# Side-chain replacements in a minibinder against an Actinomyces kinase

The target is a kinase from Actinomyces, possibly a single domain of it.

Target sequence: MTPASCEATVSGAILVLVAGLPGTGKSYLCTRIRERFPGCTQVSIDDIKEKLWEEHGFDNAEQKQALDRRALEIFFGEIEAALSRDAHSGDTSDDSERPLVLSDYPFSIKQLPTLRALCERYGATALTIRLTADLEVLFERQQRRDLDPSRHLGHIVDRYHRGDSLPDRSKAAGLLSREEFYRRCTTRGYDTFRLGELLEVDATDLDTVDHEAILDWIAARS

Starting 65-residue minibinder: MTLKEFEKELYKKHDAVAKLVMFSDDDEKIKREFNKLFAELKAFGEGVERLWKMTLDNYRALFGN

Folding the sequences together gives this model.
């Protein structure tokens, strides 16, 4: 069976994709993953967006969209850089542990071709954890998050420059109506996204999510 | 150009379509670009297969295998 033993042995990273609409608990799960796997590298889109908004500002929705597109390009560039470093550091030394790259994003089928190619190029194995929840519950969580003063204002406005404030966030021009929220959630293929092995997790009631089981699932595959 | 460099150029063609998928809602344009990529990659793969077979035949002619 010599030819079978020469199959593409994966020596690159494990890419853990934490997928889910806003409000499904991706950030908390990522915190738990970093605690369990302290050597992992996390790439998070919100950090990149907020940095660009602070650095450049935007005067209207069109400029905001351009920064958000640029943020997404940087996001995948950082994933690529992480996968490339791990591919180069993947000697056959002990541990046999593959480095873990963690990425959280409301992944949809629109990101699948890019992620698949990254995994192919760098010999990475993808794992998808798909957090789902009832849309009405997610809408209510989104409303609370958007009104929370700790949330970066750029998420809910069409004009932002460093130092801006909005005392009454219920007046923000970028707040999503229920109809717009439902349309986005149902038309972009969020419920069909997967790359690699899939673990689906119902996060409608966050108190019932068994995070230890999720962490064990990752550990068994790393 | 090495074969690894050439492989990288092929991925650039895929990456252009992947970027279109990420940033466009024009499904008909996306389908057209996928179909162009499918045709190009299929023709290239068939060419590589032919070259591999020819190379193997030459080796066998020279060394009796």

All structures and binding changes described here are computed predictions, not laboratory measurements.

(1) The first design carries p.Tyr11Phe in helix 1 of the binder, and predicted affinity is essentially unchanged. Tyr11 rests against target Ala117 and Arg121, and Phe11 keeps these contacts while also reaching target Glu120. The ring thus appears sufficient for this packing, with little contribution from the hydroxyl. The starting design remains the parent sequence, the best so far and the basis for the next comparison.

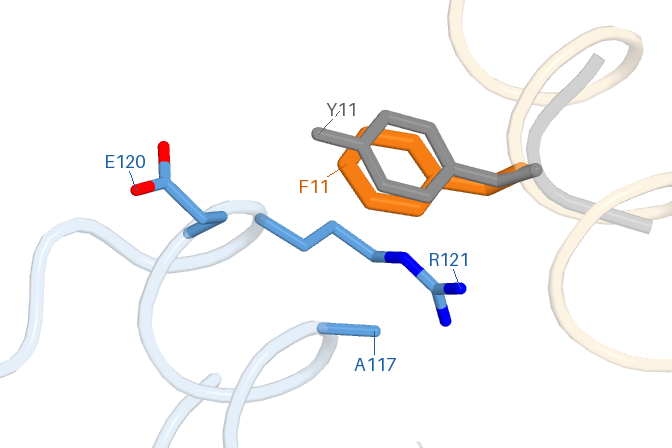
Close-up of p.Tyr11Phe, with the old side chain in gray, the new one in orange and target Ala117, Glu120 and Arg121 in blue. In every panel, a dashed line is a polar contact in that particular model; the text goes by what most predictions agree on, which may be fewer bonds.

(2) With p.Asp15Gly in helix 1, computed binding goes down sharply. Asp15 only grazes target Ala117, yet the glycine variant cannot be placed reliably on the target. So marginal a contact does not explain the loss. Glycine favors helices poorly and may destabilize the one that presents most of the contacting side chains. The replacement is dropped.

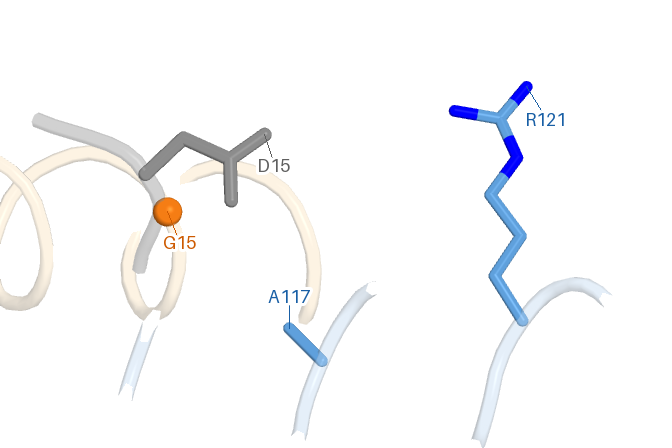
The p.Asp15Gly site with target Ala117 and Arg121.

(3) The replacement p.Phe23Glu, in the loop after helix 1, gives a poorer predicted binder. Phe23 lies against target Arg69, Leu72 and Glu73, whereas Glu23 brings a negative charge close to that of Glu73. Binder Met22 also loses target Leu72, although binder Ala18 gains target Thr114. Charge repulsion and the loss of aromatic packing probably both contribute, and Phe23 is retained.

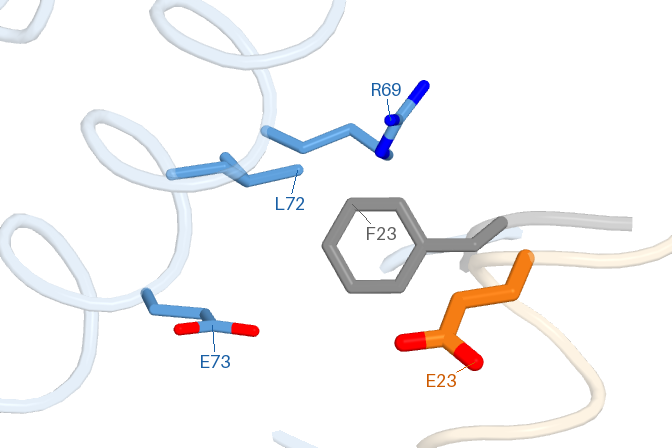
The p.Phe23Glu site with target Arg69, Leu72 and Glu73.

(4) Predicted affinity decreases with p.Ala18Gly in helix 1. The Ala18 methyl group sits on target Pro113, while Gly18 makes only glancing contact with target Lys110, Pro113 and Thr114. Binder Tyr11 also loses its packing against target Ala117. The methyl plausibly both fills a small space at the interface and stabilizes the helix, and the parent sequence keeps it.

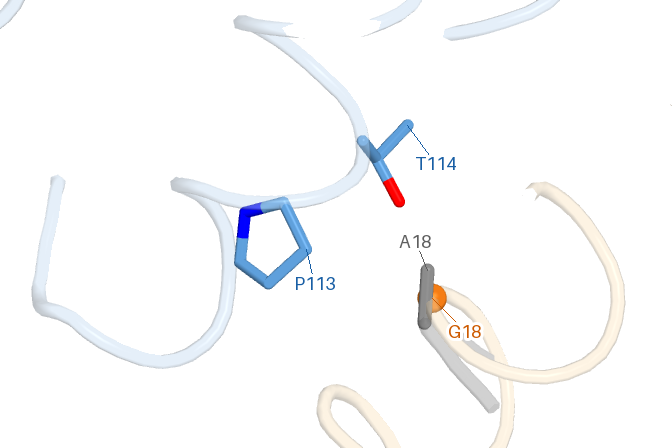
View of p.Ala18Gly beside target Pro113 and Thr114.

(5) This design introduces p.Met22Leu at the end of helix 1, and computed binding stays about level. Met22 contacts target Leu72, Phe76 and Thr114. Leu22 keeps Phe76 and exchanges the others for target Gln111. This largely nonpolar patch seems to accept either hydrophobic side chain, but leucine offers no advantage and is not carried forward.

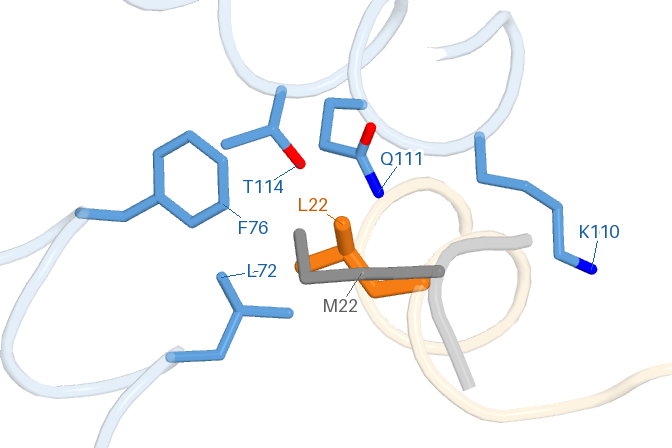
View of p.Met22Leu among target Leu72, Phe76, Lys110, Gln111 and Thr114.

(6) The charge reversal p.Asp27Lys, in helix 2, leaves predicted affinity much as it was. Neither aspartate nor lysine makes a persistent contact with the target, which is consistent with the sign of the charge mattering little here. The parent sequence is unchanged.

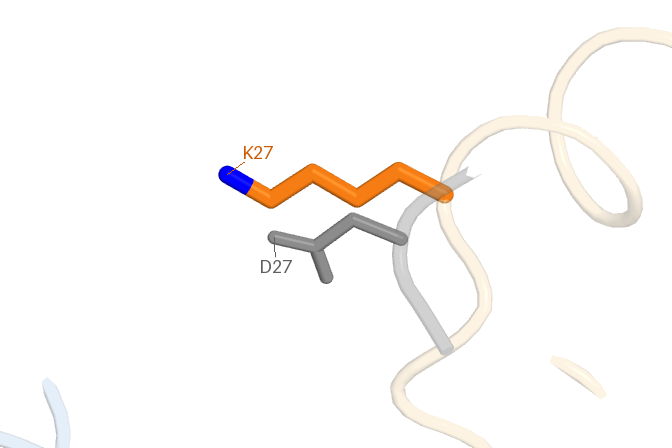
The p.Asp27Lys site, with no target residue near enough to be drawn.

(7) When p.Ala18Leu, p.Val21Ala and p.Phe23Leu are combined in helix 1 and the following loop, the modelled interface deteriorates severely. In the parent sequence, Ala18 and Val21 both lie against target Pro113, Val21 also packs and forms a backbone hydrogen bond with target Lys110, and Phe23 covers target Arg69, Leu72 and Glu73. The variant has no dependable binding geometry to compare with this. Crowding at position 18 and reduced packing at 21 and 23 are possible causes that cannot be separated. None of the replacements is kept.

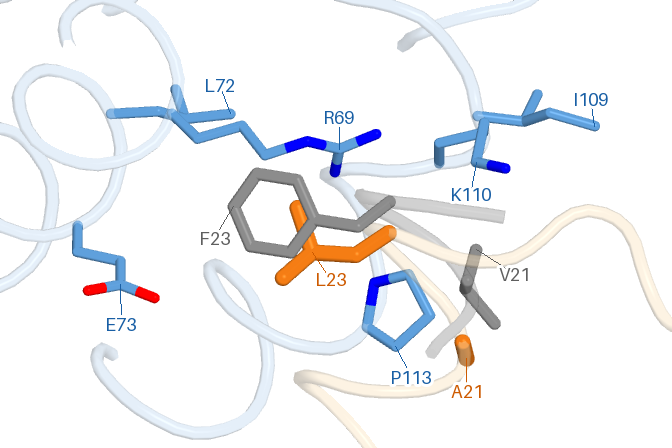
Close-up of p.Phe23Leu and p.Val21Ala with target Arg69, Leu72, Glu73, Ile109, Lys110 and Pro113.

(8) A design with p.Leu10Phe, p.His14Phe and p.Val21Ala, all in helix 1, is a poorer predicted binder. Position 10 has no stable target contact in either form. Phe14 keeps the contact of His14 with target Pro113 and adds target Ala117. Ala21 preserves the backbone hydrogen bond to target Lys110 but loses the packing of valine against Lys110 and Pro113. That loss is a plausible cause, although this design does not isolate it. The parent sequence stands.

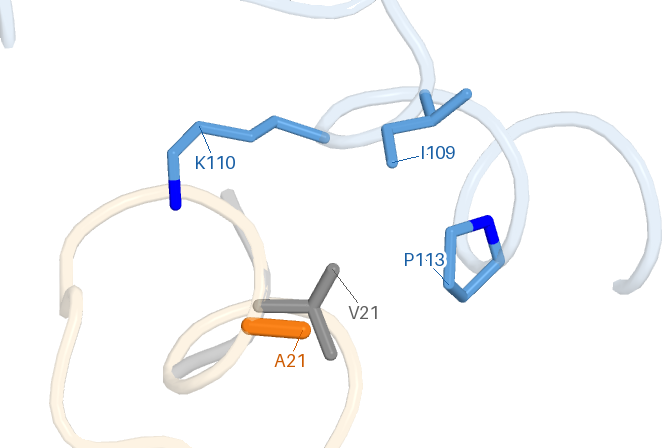
Close-up of p.Val21Ala with target Ile109, Lys110 and Pro113.

(9) With p.Lys19Tyr in helix 1, predicted affinity decreases greatly. Lys19 forms a salt bridge with target Glu73, and the tyrosine variant has no well-defined position on the target. A neutral aromatic ring cannot reproduce the charge pair, which suggests that the salt bridge helps to position the binder, although the bulk of the ring may also interfere. Lys19 is retained.

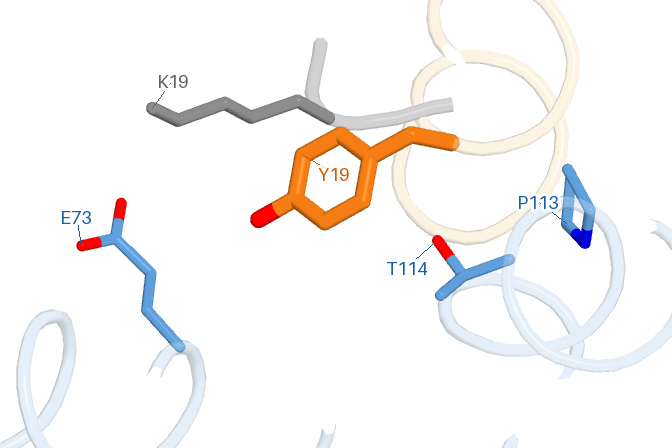
The p.Lys19Tyr variant laid onto the pose of the parent sequence, with target Glu73, Pro113 and Thr114.

(10) The next design combines p.Ala18Thr and p.Lys19Leu in helix 1 with p.Phe23Met in the loop, and computed binding goes down steeply. The original residues supply, in that order, packing on target Pro113, the salt bridge to target Glu73 and the aromatic contact around target Leu72. No reliable bound arrangement emerges for the variant. Removal of the positive charge at position 19 would fit design 9, but the other replacements may share the responsibility. All are discarded.

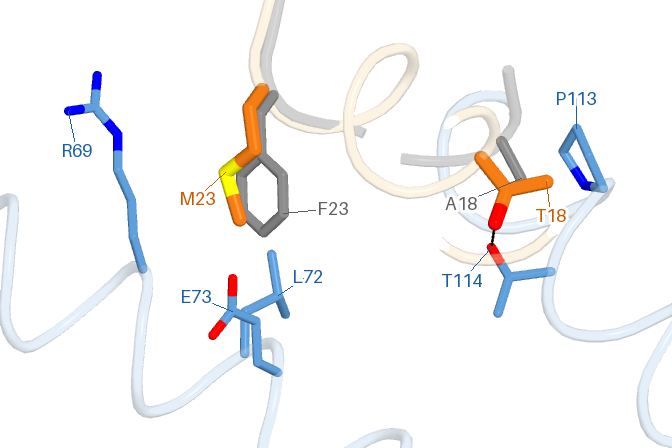
View of p.Phe23Met and p.Ala18Thr with target Arg69, Leu72, Glu73, Pro113 and Thr114.

(11) With p.Phe44Tyr in helix 2, predicted affinity increases greatly. Neither Phe44 nor Tyr44 holds a contact with the target, but the binder shifts its position. In helix 3, Met54 now meets target Arg116 and Ala117, and Asn58 meets target Pro113, while binder Tyr11 leaves target Ala117 and Arg121. The added hydroxyl therefore seems to act indirectly, perhaps by altering how the helices sit together so that helix 3 engages the target. This design becomes the parent sequence.

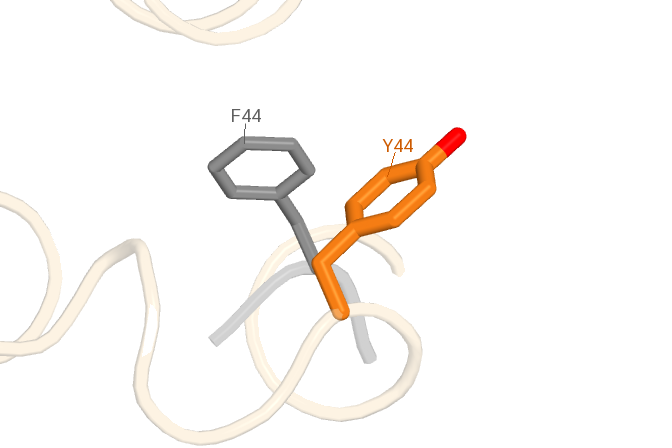
The p.Phe44Tyr site, with no target residue close enough to appear.

(12) The charge reversal p.Glu7Lys, early in helix 1, gives a better predicted binder. Position 7 has no lasting target contact before or after, so the contacts do not explain the gain. A longer-range electrostatic effect is possible but unproven. Lys7 joins Tyr44 in the parent sequence.

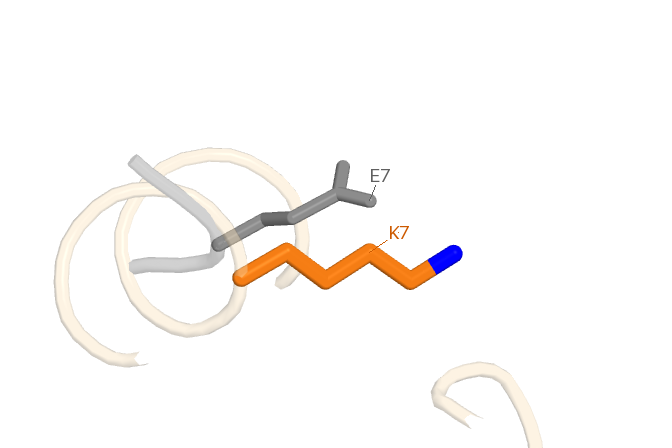
View of p.Glu7Lys, with no target residue within drawing range.

(13) This design introduces p.Val21Thr in helix 1, and the modelled interface deteriorates. Like valine, Thr21 forms the backbone hydrogen bond to target Lys110 and packs against target Lys110 and Pro113. The side chains are similar in shape, so the difference probably lies in polarity: threonine places a hydroxyl where a methyl better suits the proline ring and the aliphatic part of the lysine. Val21 is kept.

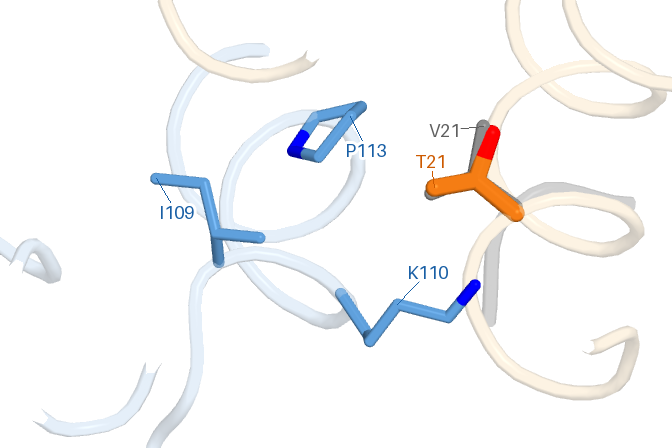
The p.Val21Thr site with target Ile109, Lys110 and Pro113.

(14) After p.Ala16Ile in helix 1, computed binding goes down by a wide margin. Ala16 makes no sustained contact with the target, and the placement of the isoleucine variant is uncertain, so no lost contact at this position accounts for the result. A larger, β-branched side chain may disturb the helix or its packing within the binder. The replacement is not adopted.

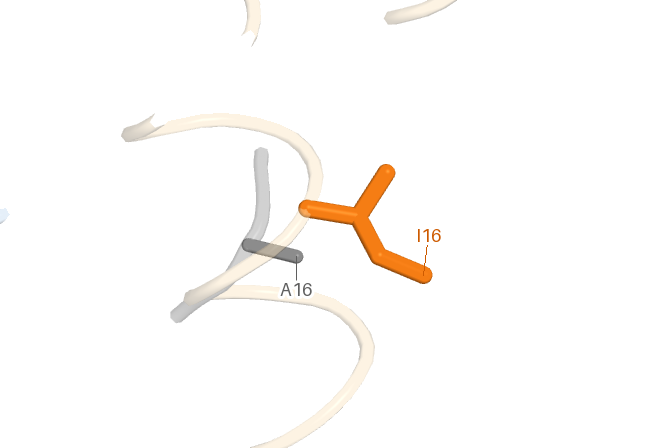
The p.Ala16Ile variant laid onto the pose of the parent sequence, with no target residue near enough to be drawn.

(15) A design carrying p.Ala18Leu in helix 1, p.Phe23Tyr in the loop and p.Arg50Lys in helix 3 is a much poorer predicted binder. Leu18 still touches target Pro113, and Lys50 preserves the salt bridge of Arg50 with target Glu120. Tyr23, however, keeps target Arg69 while losing Leu72 and Glu73, and binder Met54 loses target Arg116. The reduced loop packing may matter, as may the extra bulk at position 18, but neither is tested alone. The parent sequence is unchanged.

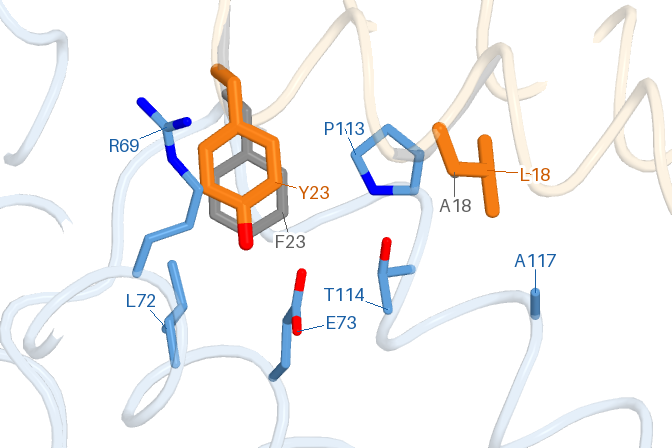
Close-up of p.Phe23Tyr and p.Ala18Leu with target Arg69, Leu72, Glu73, Pro113, Thr114 and Ala117.

(16) When p.Met22Tyr, p.Phe23Leu and p.Met54His are made together, predicted affinity decreases sharply. In the parent sequence, Met22 and Phe23 cover the region around target Leu72 and Phe76, while Met54 in helix 3 lies across target Arg116, Ala117 and Glu120. The variant yields no trustworthy complex. Exchanging flexible methionines for more polar rings while shrinking residue 23 may spoil the fit in both regions, though the individual effects are unknown. None is carried forward.

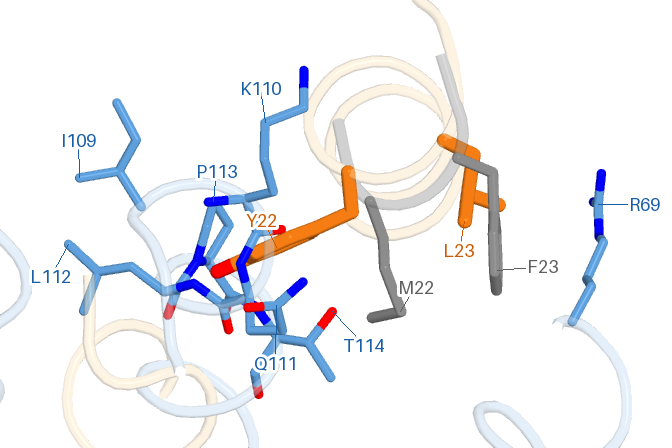
The p.Met22Tyr and p.Phe23Leu replacements laid onto the pose of the parent sequence, with target Arg69 and Ile109 through Thr114.

(17) The next design combines p.Leu10Met and p.Tyr11Phe in helix 1 with p.Asp27Lys in helix 2, and the modelled interface improves. Tyr11 only brushes target Glu120 in the parent sequence, whereas Phe11 packs against target Glu120 and Arg121. Positions 10 and 27 remain without stable target contacts. Elsewhere, binder His14, Ala18 and Arg50 gain packing on target Pro113, Thr114 and Glu120, respectively. Phenylalanine may suit the shifted binding position better than tyrosine, but the credit cannot be assigned: p.Tyr11Phe and p.Asp27Lys are each neutral in the starting design, and p.Leu10Met is not tested alone. All three enter the parent sequence.

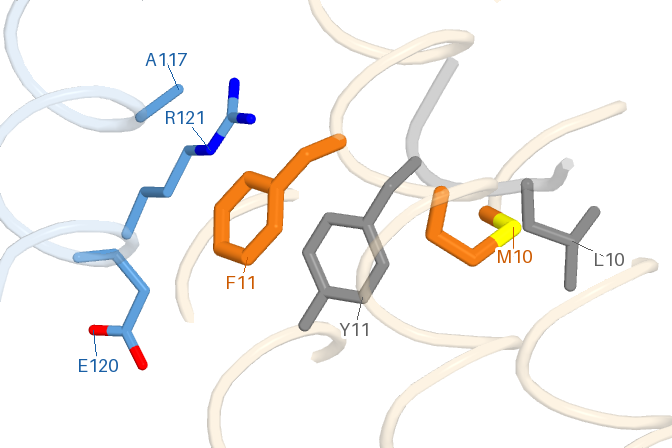
View of p.Tyr11Phe and p.Leu10Met with target Ala117, Glu120 and Arg121.

(18) With p.Glu49Lys in helix 3, computed binding shows no appreciable change. Although its neighbor Arg50 pairs with target Glu120, residue 49 does not engage the target consistently with either charge, which may explain the tolerance. The replacement is not kept.

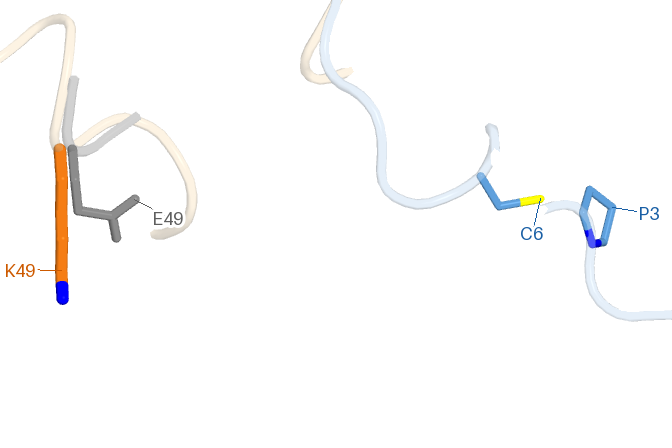
The p.Glu49Lys site with target Pro3 and Cys6.

The best design overall is design 17, which differs from the start by p.Glu7Lys, p.Leu10Met, p.Tyr11Phe, p.Asp27Lys and p.Phe44Tyr. It is a far better predicted binder than the starting design, and its interface is modelled with confidence.

Final sequence: MTLKEFKKEMFKKHDAVAKLVMFSDDKEKIKREFNKLFAELKAYGEGVERLWKMTLDNYRALFGN

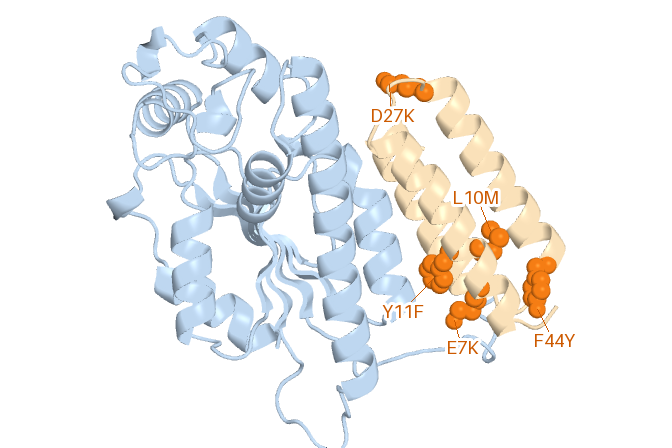
The whole final complex, with the target in pale blue, the binder in pale orange and the side chains that differ from the start as orange spheres.

For this target, the predictions favor a binder that covers the helical surface around target Leu72, Phe76 and Pro113 with nonpolar side chains and pairs with the surrounding charges. Target Pro113 is met by binder His14, Ala18 and Val21, with alanine preferred to glycine at 18 and valine to the more polar threonine at 21. Position 22 accepts methionine or leucine against target Phe76, position 23 does best with phenylalanine against target Arg69 and Leu72, and Phe11 lays a ring along target Glu120 and Arg121. The favored polar contacts are a salt bridge from binder Lys19 to target Glu73 and, at target Lys110, a salt bridge from binder Asp25 and backbone hydrogen bonds with binder Val21 and Ser24.

Helix 3 of the binder completes the modelled interface. Arg50 and Asp57 pair with target Glu120 and Arg116, respectively, Met54 spans target Arg116, Ala117 and Glu120, Asn58 hydrogen-bonds to target Arg116, and Leu62 rests on target Ile109, although none of these is tested by a single replacement. The predictions also favor Tyr44 and Lys7, which have no direct hold on the target. They disfavor glycine at 15 or 18, isoleucine at 16, loss of the positive charge at 19 and an acidic residue at 23 beside target Glu73. Larger residues at 18 also appear best avoided, though that evidence comes only from combined replacements.